Side chains at the interface of a minibinder and a Colletotrichum protein

The target is a WD-like domain-containing protein from Colletotrichum, or possibly one domain of it: MQLNSLTLALAAGFATNVQGAAVLAPRNETEPVLIYSRVVEAGTLDYWGFTSEPSNTFDWDAAWKNQASWPPVASPVGSEANAQCGSNNVFCSDTNGAPTDLCKRLVNTLLNNRGVIVPSNVNGISLTSDRSICWIGWRDTIINMPQGNLIDAAAATIGKCGSADAVSGWAENVNLNNICSRQCLSDRLGCW

The starting design is a 64-residue minibinder: MSDLTIAELIRRVLAKLAEEGAEAFGPAEIAEYRRAIDERASQSSEDDRRYLRVLLDIVEESNQ

Modelled complex:
């Protein structure tokens, strides 16, 4: 029957003809949206997300002026707390390398401003200087995260994956305000 | 410091950074941490030693 042949051809056609485009291109993801930008000593620090929800209820100036205490990282709590949460299992990538020194400056900026609370619609922070960029991204939605929580896995990733010139990698089982998440460090947002 | 593992030293550095900031680390303390890394070379993973070195590099840069 033609429907059976057409169905077989459509399935094969989708897998064969559009596999490069459908599998690689349409991932049902939106372009990153700039949520807040701030000039800092090391360059331009940008906060990114994937929803363009209005952020007029989040007071970024207050978050920077009245920084929270960065408490010590607590063990995850809850019935399914991953025993490996906080283990920061690092994997390196050969692509999307960011300049190693710029990534260190991004982490230093987070350290000097560790009490800035990042709102839940943010999934990435970048530092841009002299046309170079370093991104730290994380996969899961984290509520009221002090940005100092990113330092631990970022330093581990730079340590394992960094060369003198470039670094790209990600960490699994990162404890971000008691949520276990993936955290990525590279020259672009993308932590899925 | 003489009894602590690299992992415990990392947590100690992170805790002090959180409570007191990078300016609380003087050059002598940073040098002591660097010696502690070298002293533990046979009992620790390279990844943990590089991790702590990156933290110390970031702290040291912040104090310059």
């Amino acid at each position: 029957m033609q429907l059976n042949s057409l169905t077989l051809a459509l399935a094969a056609g989708f897998a064969t003809n559009v596999q490069g485009a459908a599998v690689l291109a349409p991932r049902n993801e939106t372009e990153p949206v700039l949520i807040y930008s701030r000039v800092v000593e090391a360059g331009t620090l940008d906060y990114w997300g994937f929803t363009s929800e209005p952020s007029n209820t989040f007071d970024w100036d207050a978050a920077w002026k009245n920084q929270a205490s960065w408490p010590p990282v607590a063990s995850p709590v809850g019935s399914e707390a991953n025993a490996q949460c906080g283990s920061n299992n690092v994997f390196c990538s050969d692509t999307n390398g960011a300049p190693t020194d710029l990534c260190k400056r991004l982490v230093n900026t987070l350290l000097n401003n560790r009490g800035v609370i990042v709102p839940s619609n943010v999934n990435g922070i970048s530092l841009t200087s002299d046309r170079s960029i370093c991104w730290i991204g994380w996969r899961d939605t984290i509520i009221n995260m002090p940005q100092g929580n990113l330092i631990d896995a970022a330093a581990a990733t730079i340590g394992k994956c960094g060369s003198a010139d470039a670094v790209s990698g990600w960490a699994e089982n990162v404890n971000l305000n008691n949520i276990c998440s993936r955290q990525c460090l590279s020259d672009r947002l993308g932590c899925w | 410091m003489s009894d602590l593992t690299i992992a415990e030293l990392i947590r100690r550095v992170l805790a002090k950074l959180a409570e007191e900031g990078a300016e609380a680390f003087g050059p002598a303390e940073i040098a002591e941490y660097r010696r502690a890394i070298d002293e533990r070379a046979s009992q620790s993973s390279e990844d943990d030693r590089r991790y702590l070195r990156v933290l110390l590099d970031i702290v040291e840069e912040s104090n310059q």

The site lies mainly on two helical stretches of the target, Asp101 to Asn112 and Ile151 to Lys160, with Trp70 and Arg114 in nearby loops. The binder's third helix makes most of the starting contacts, while its first helix reaches target Trp70, Leu111 and Arg114. All structures and binding outcomes here are computational estimates, and none has been measured.

Q: Would you expect V54F to loosen this binder's hold on the target?

A: Yes, the predicted hold loosens greatly. Binder Val54, on the third helix, nestles against target Ala155 and Ile158. With phenylalanine there, the binder cannot be placed reliably, so its new contacts are unknown. The ring is probably too large for the space that valine fills.

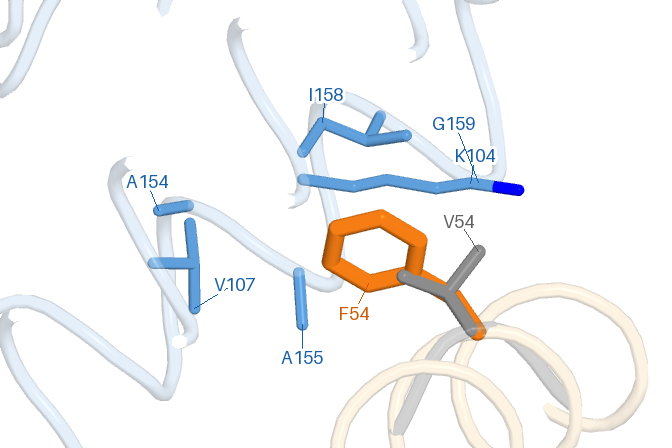
V54F laid onto the earlier design's pose, with the old side chain gray, the new one orange and target residues, including Ala155 and Ile158, blue. Each close-up shows one of several predicted models, with close polar atoms joined by dashes; only those that persist from model to model count as bonds in the text.

Q: Suppose someone swaps in Y51L and V54L together. Is that an upgrade for binding?

A: No, it is a large predicted downgrade. Binder Tyr51, a helical turn from Val54, hydrogen bonds to the side chain and backbone of target Asp152 and rests on Ala155 and Ala156. A leucine side chain cannot make those bonds, and at position 54 it adds bulk. No dependable complex emerges, and this pair alone cannot show which edit is responsible.

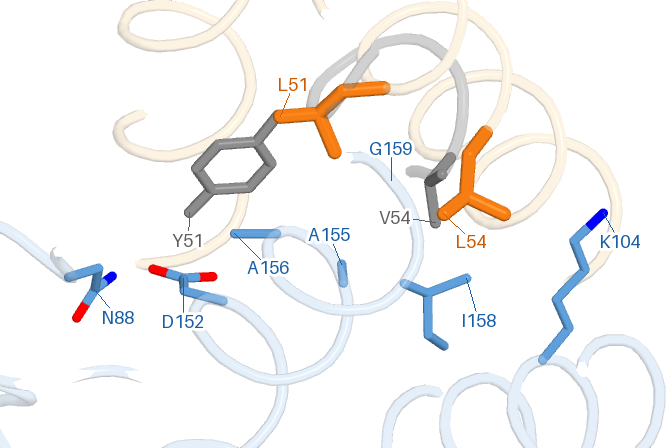
Y51L and V54L near target Asp152, Ala155, Ala156 and Ile158.

Q: Is the E19Q variant expected to keep, gain or lose binding to the target?

A: It is likely to keep it. Binder Glu19, on the first helix, only grazes target Arg114, and glutamine only grazes target Pro72. The charge seems to matter little at this edge of the interface. The starting design stays in place.

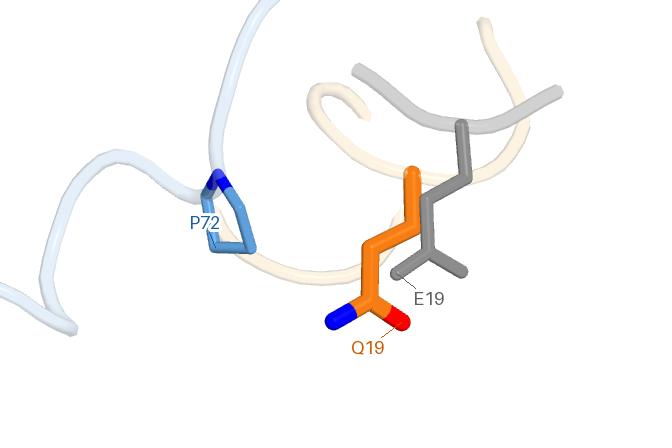
E19Q beside target Pro72.

Q: Would V54L alone help or hurt the interaction with the target?

A: It is predicted to hurt badly. Valine's fit against target Ala155 and Ile158 gives way to a complex too uncertain to interpret, even with binder Tyr51 intact. Leucine is just one carbon larger and branches farther from the backbone, which suggests that this spot is particular about size and shape.

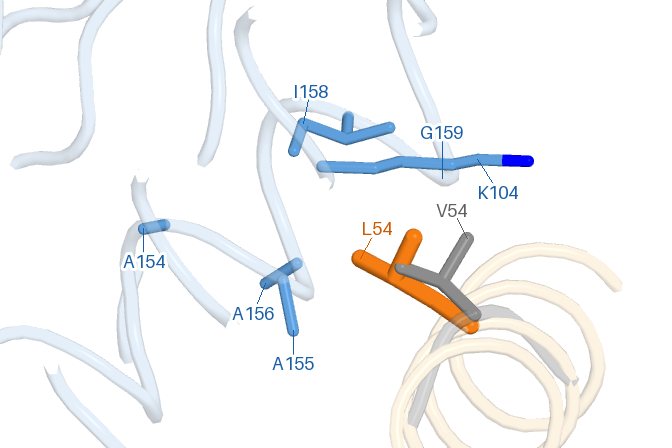
V54L laid onto the earlier design's pose, near target Ala155, Ile158 and Gly159.

Q: Relative to the best design so far, is the R53A variant a tighter or a looser binder?

A: Much tighter, by prediction. Neither arginine nor alanine at this third-helix position keeps a lasting contact with the target, although binder Glu61 now settles against target Asn108. The contacts hardly explain so large a gain. Alanine may stabilize the helix, or removing a positive charge may ease the approach to a site rich in lysine and arginine. R53A is carried forward.

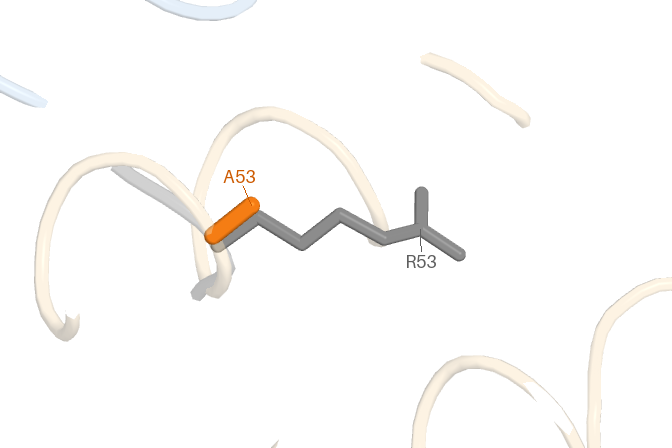
R53A, with no target residue close enough to be drawn.

Q: Which better describes the D57S variant: a stronger binder than the best design so far, or a weaker one?

A: A far weaker one, as modelled. Binder Asp57, on the third helix, forms a salt bridge with target Lys104, which the short, neutral serine scarcely reaches. The hydrogen bond from binder Ser62 to target Asn108 also disappears. The charge pair probably helps seat this end of the helix.

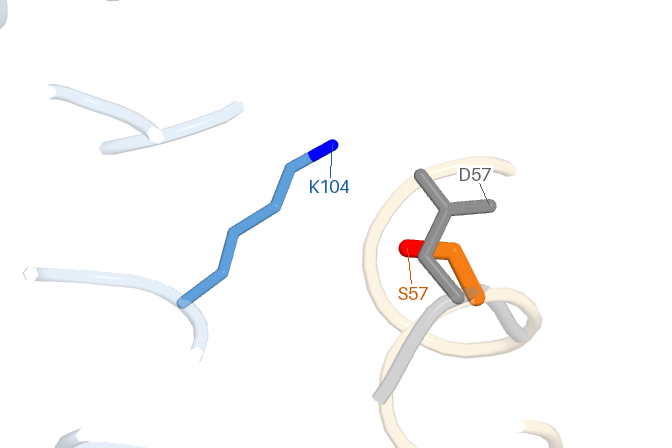
D57S beside target Lys104.

Q: Would you expect L55I to loosen the binder's hold?

A: Yes, the computed hold loosens. Binder Leu55, on the third helix, lies against target Ala155, and so does isoleucine, so the contacts do not explain the loss. Isoleucine branches next to the backbone and may sit less comfortably in this part of the helix.

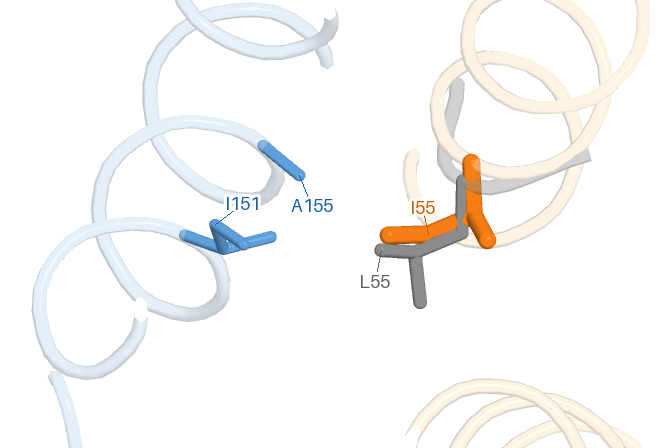
L55I near target Ile151 and Ala155.

Q: Suppose someone swaps in D47L. Is that an upgrade for binding?

A: No, it is predicted to be a steep downgrade. Binder Asp47, early in the third helix, both leans on target Lys160 and forms a salt bridge with it. Leucine stays in contact but loses the bridge. A purely aliphatic side chain apparently offers too little in exchange beside this charged residue.

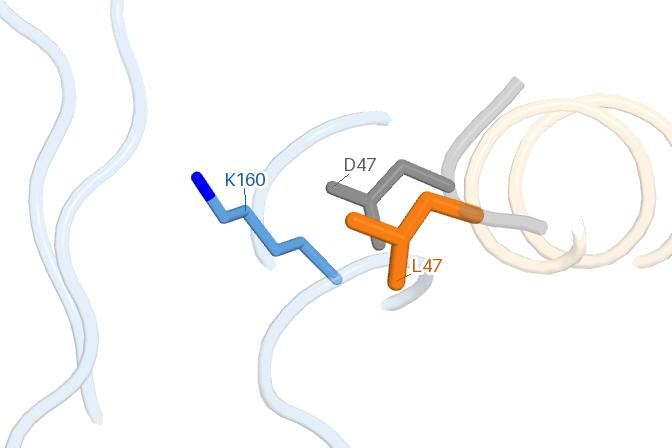
D47L beside target Lys160.

Q: Should the E61K variant keep, gain or lose binding?

A: It is expected to lose a great deal. Binder Glu61, late in the third helix, rests on target Asn108, whereas the lysine variant finds no trustworthy placement. Target Lys104 and Arg105 lie close by, so repulsion between positive charges is a plausible cause.

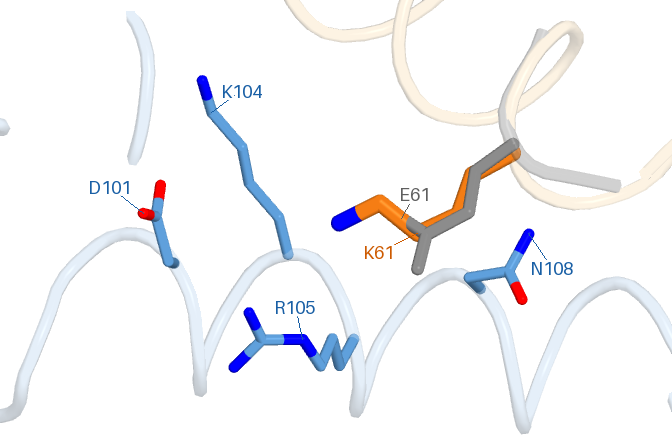
E61K laid onto the earlier design's pose, near target Asp101, Lys104, Arg105 and Asn108.

Q: Would L17A help or hurt the interaction?

A: It is predicted to help. Binder Leu17, on the first helix, touches target Leu111 and hydrogen bonds through its backbone to Arg114. Alanine keeps only the Leu111 contact, but packing appears elsewhere: binder Ala18 meets target Pro72, binder Val54 meets target Gly159, and binder Asp57 lies against target Lys104. The smaller residue may let both helices settle closer. L17A is kept alongside R53A.

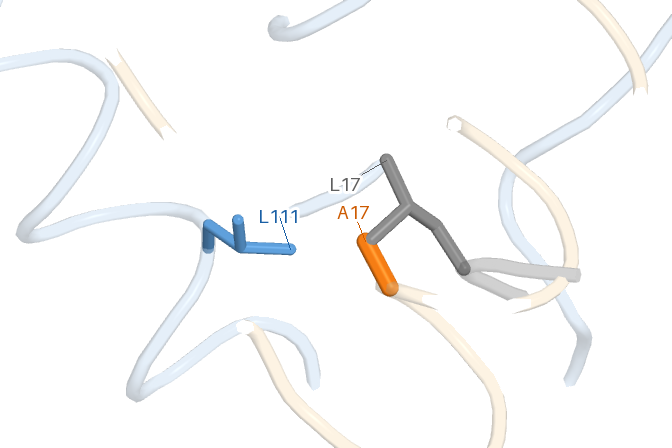
L17A beside target Leu111.

Q: Relative to the best design so far, is the variant with A18S and E61M tighter or looser?

A: Tighter, as computed. On the binder's first helix, Ala18 touches target Pro72 and Val73, while serine lies against Trp70 and preserves the backbone hydrogen bond to Arg114. Binder Met61 extends glutamate's contact with target Asn108 to Lys104 and Arg105, perhaps because its flexible, nonpolar chain suits their hydrocarbon stems. Neither edit is tested alone, so the credit cannot be divided. Both are carried forward.

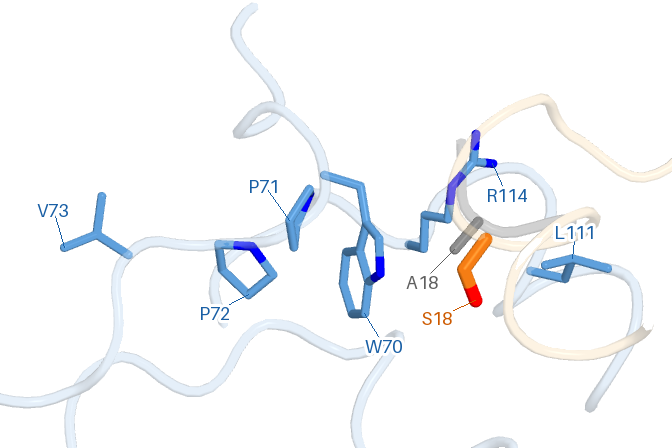
A18S near target Trp70, Pro72, Val73 and Arg114.

Q: Which better describes the V59I variant: stronger than the best design so far, or weaker?

A: Neither; it is predicted to bind about equally. Valine and isoleucine at this third-helix position both merely brush target Leu111. Binder Leu14 gains a contact with target Asp152, to no evident benefit, and the edit is not kept.

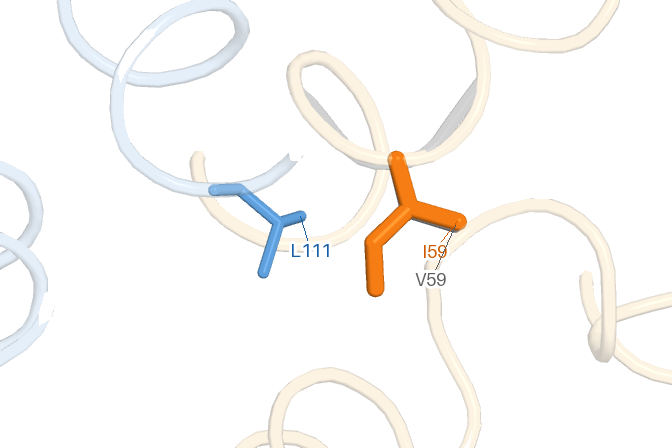
V59I beside target Leu111.

Q: Would you expect V54N to loosen the hold on the target?

A: Yes, the modelled hold loosens sharply. Binder Val54 now fits against target Ala155, Ile158 and Gly159. Asparagine lies against Lys104 and Ile158 and hydrogen bonds to Lys104 and the Ile158 backbone, but gives up Ala155 and Gly159. The new bonds presumably fail to repay the lost fit and the cost of stripping water from an amide.

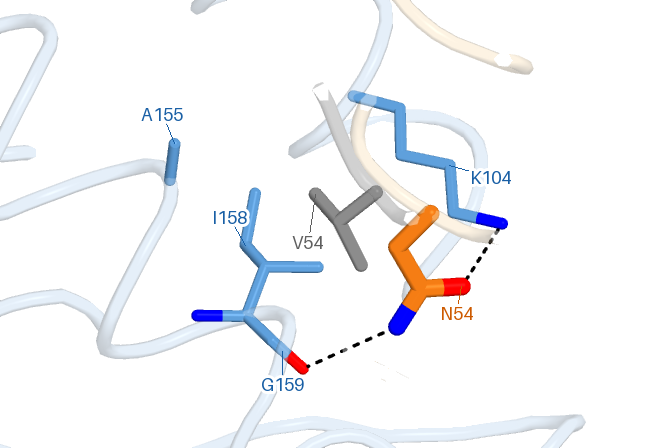
V54N among target Lys104, Ala155, Ile158 and Gly159.

Q: Suppose someone swaps in D47Y. Is that an upgrade?

A: No, the prediction is more of a wash. Like leucine, tyrosine retains the packing of binder Asp47 against target Lys160 and loses the salt bridge, so the bridge is not indispensable. Its broad ring and polar hydroxyl may compensate where leucine cannot. Asp47 stays.

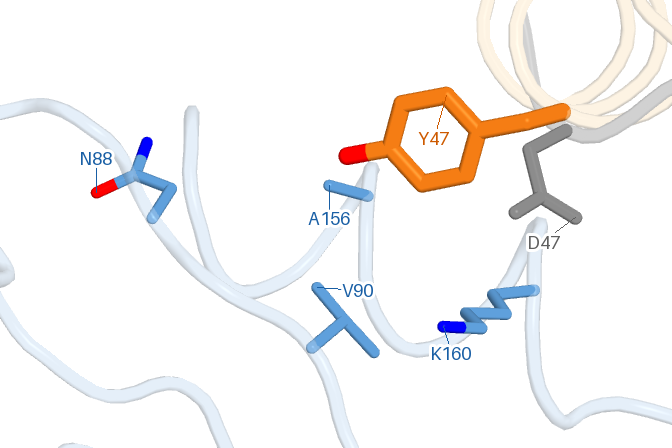
D47Y near target Asn88, Val90, Ala156 and Lys160.

Q: Is the variant with E19Y and L55A expected to keep, gain or lose binding?

A: It is likely to keep it. Binder Glu19 only skims target Trp70 and Arg114, whereas tyrosine rests on Trp70 and Pro71. Alanine at binder position 55 gives up leucine's contact with target Ala155. Elsewhere, binder Leu14 and Ile58 pick up target Asp152 and Ala155 respectively, and binder Tyr51 loses its hydrogen bond to the Asp152 side chain. The edits may offset each other, or each may matter little. Neither is kept.

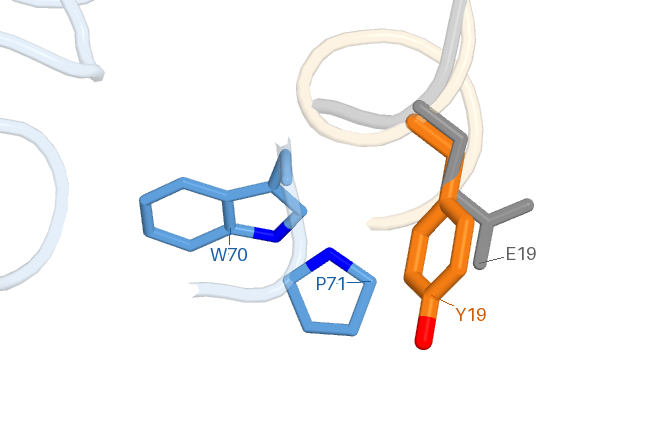
E19Y beside target Trp70 and Pro71.

Q: Would S18R together with Y51F help or hurt the interaction?

A: Neither, really, according to the prediction. Binder Arg18 retains serine's contact with target Trp70 and its backbone bond to Arg114. It adds packing against Arg114, a hydrogen bond to the backbone of target Gly148 and a salt bridge with Asp152. Binder Phe51 loses tyrosine's hydrogen bonds but lies against target Asp152, Ala155 and Ala156, and binder Leu14 also reaches Asp152. The new polar contacts may balance the lost ones, though the pair cannot establish that. Both edits are set aside.

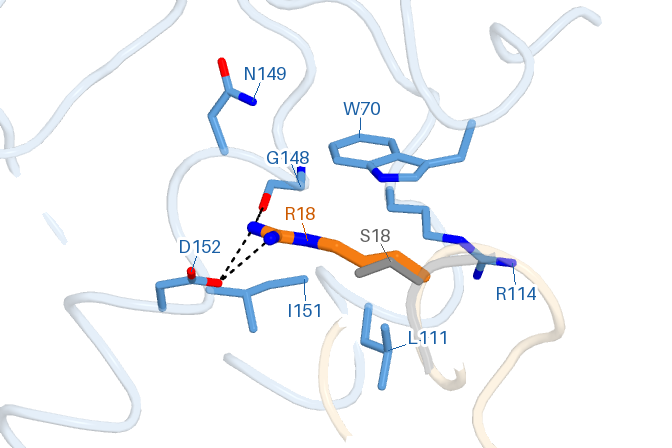
S18R near target Trp70, Arg114, Gly148 and Asp152.

Q: Relative to the best design so far, is the R50Q variant a tighter or a looser binder?

A: Neither; predicted affinity is about the same. Binder Arg50, on the third helix, rests on target Gly159 and hydrogen bonds to the backbones of Gly159 and Gly162. Glutamine keeps only the packing, which suggests that those bonds bring little net benefit. Arg50 stays.

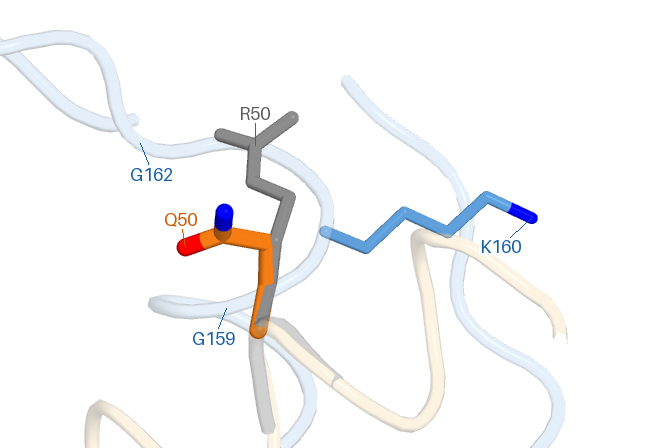
R50Q near target Gly159, Lys160 and Gly162.

The best design overall carries L17A, A18S, R53A and E61M, and is predicted to bind far better than the start: MSDLTIAELIRRVLAKASEEGAEAFGPAEIAEYRRAIDERASQSSEDDRRYLAVLLDIVEMSNQ

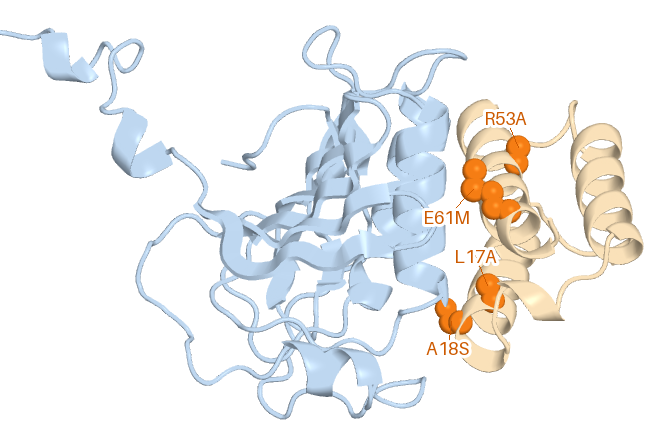
The final complex, with the target pale blue, the binder pale orange and the side chains that differ from the start as orange spheres.

The predictions favor a binder whose third helix carries the interface. Position 54 needs a compact, nonpolar side chain against target Ala155, Ile158 and Gly159, and valine does far better there than leucine, phenylalanine or asparagine. Position 57 favors an acid paired with target Lys104. Facing target Lys160, position 47 accepts aspartate or tyrosine but fares poorly with leucine. Binder Tyr51 covers target Asp152, Ala155 and Ala156, though its role is never isolated, and binder Ile58 and Ser62 engage target Asn108 but remain untested.

Around that core, the predictions favor small alanines at binder positions 17 and 53, and Ser18 together with Met61. They argue against lysine at 61 and isoleucine at 55, while positions 19, 50 and 59 tolerate the replacements tried. Above all, they advise against trading the close nonpolar fit at position 54 for more bulk or extra hydrogen bonds.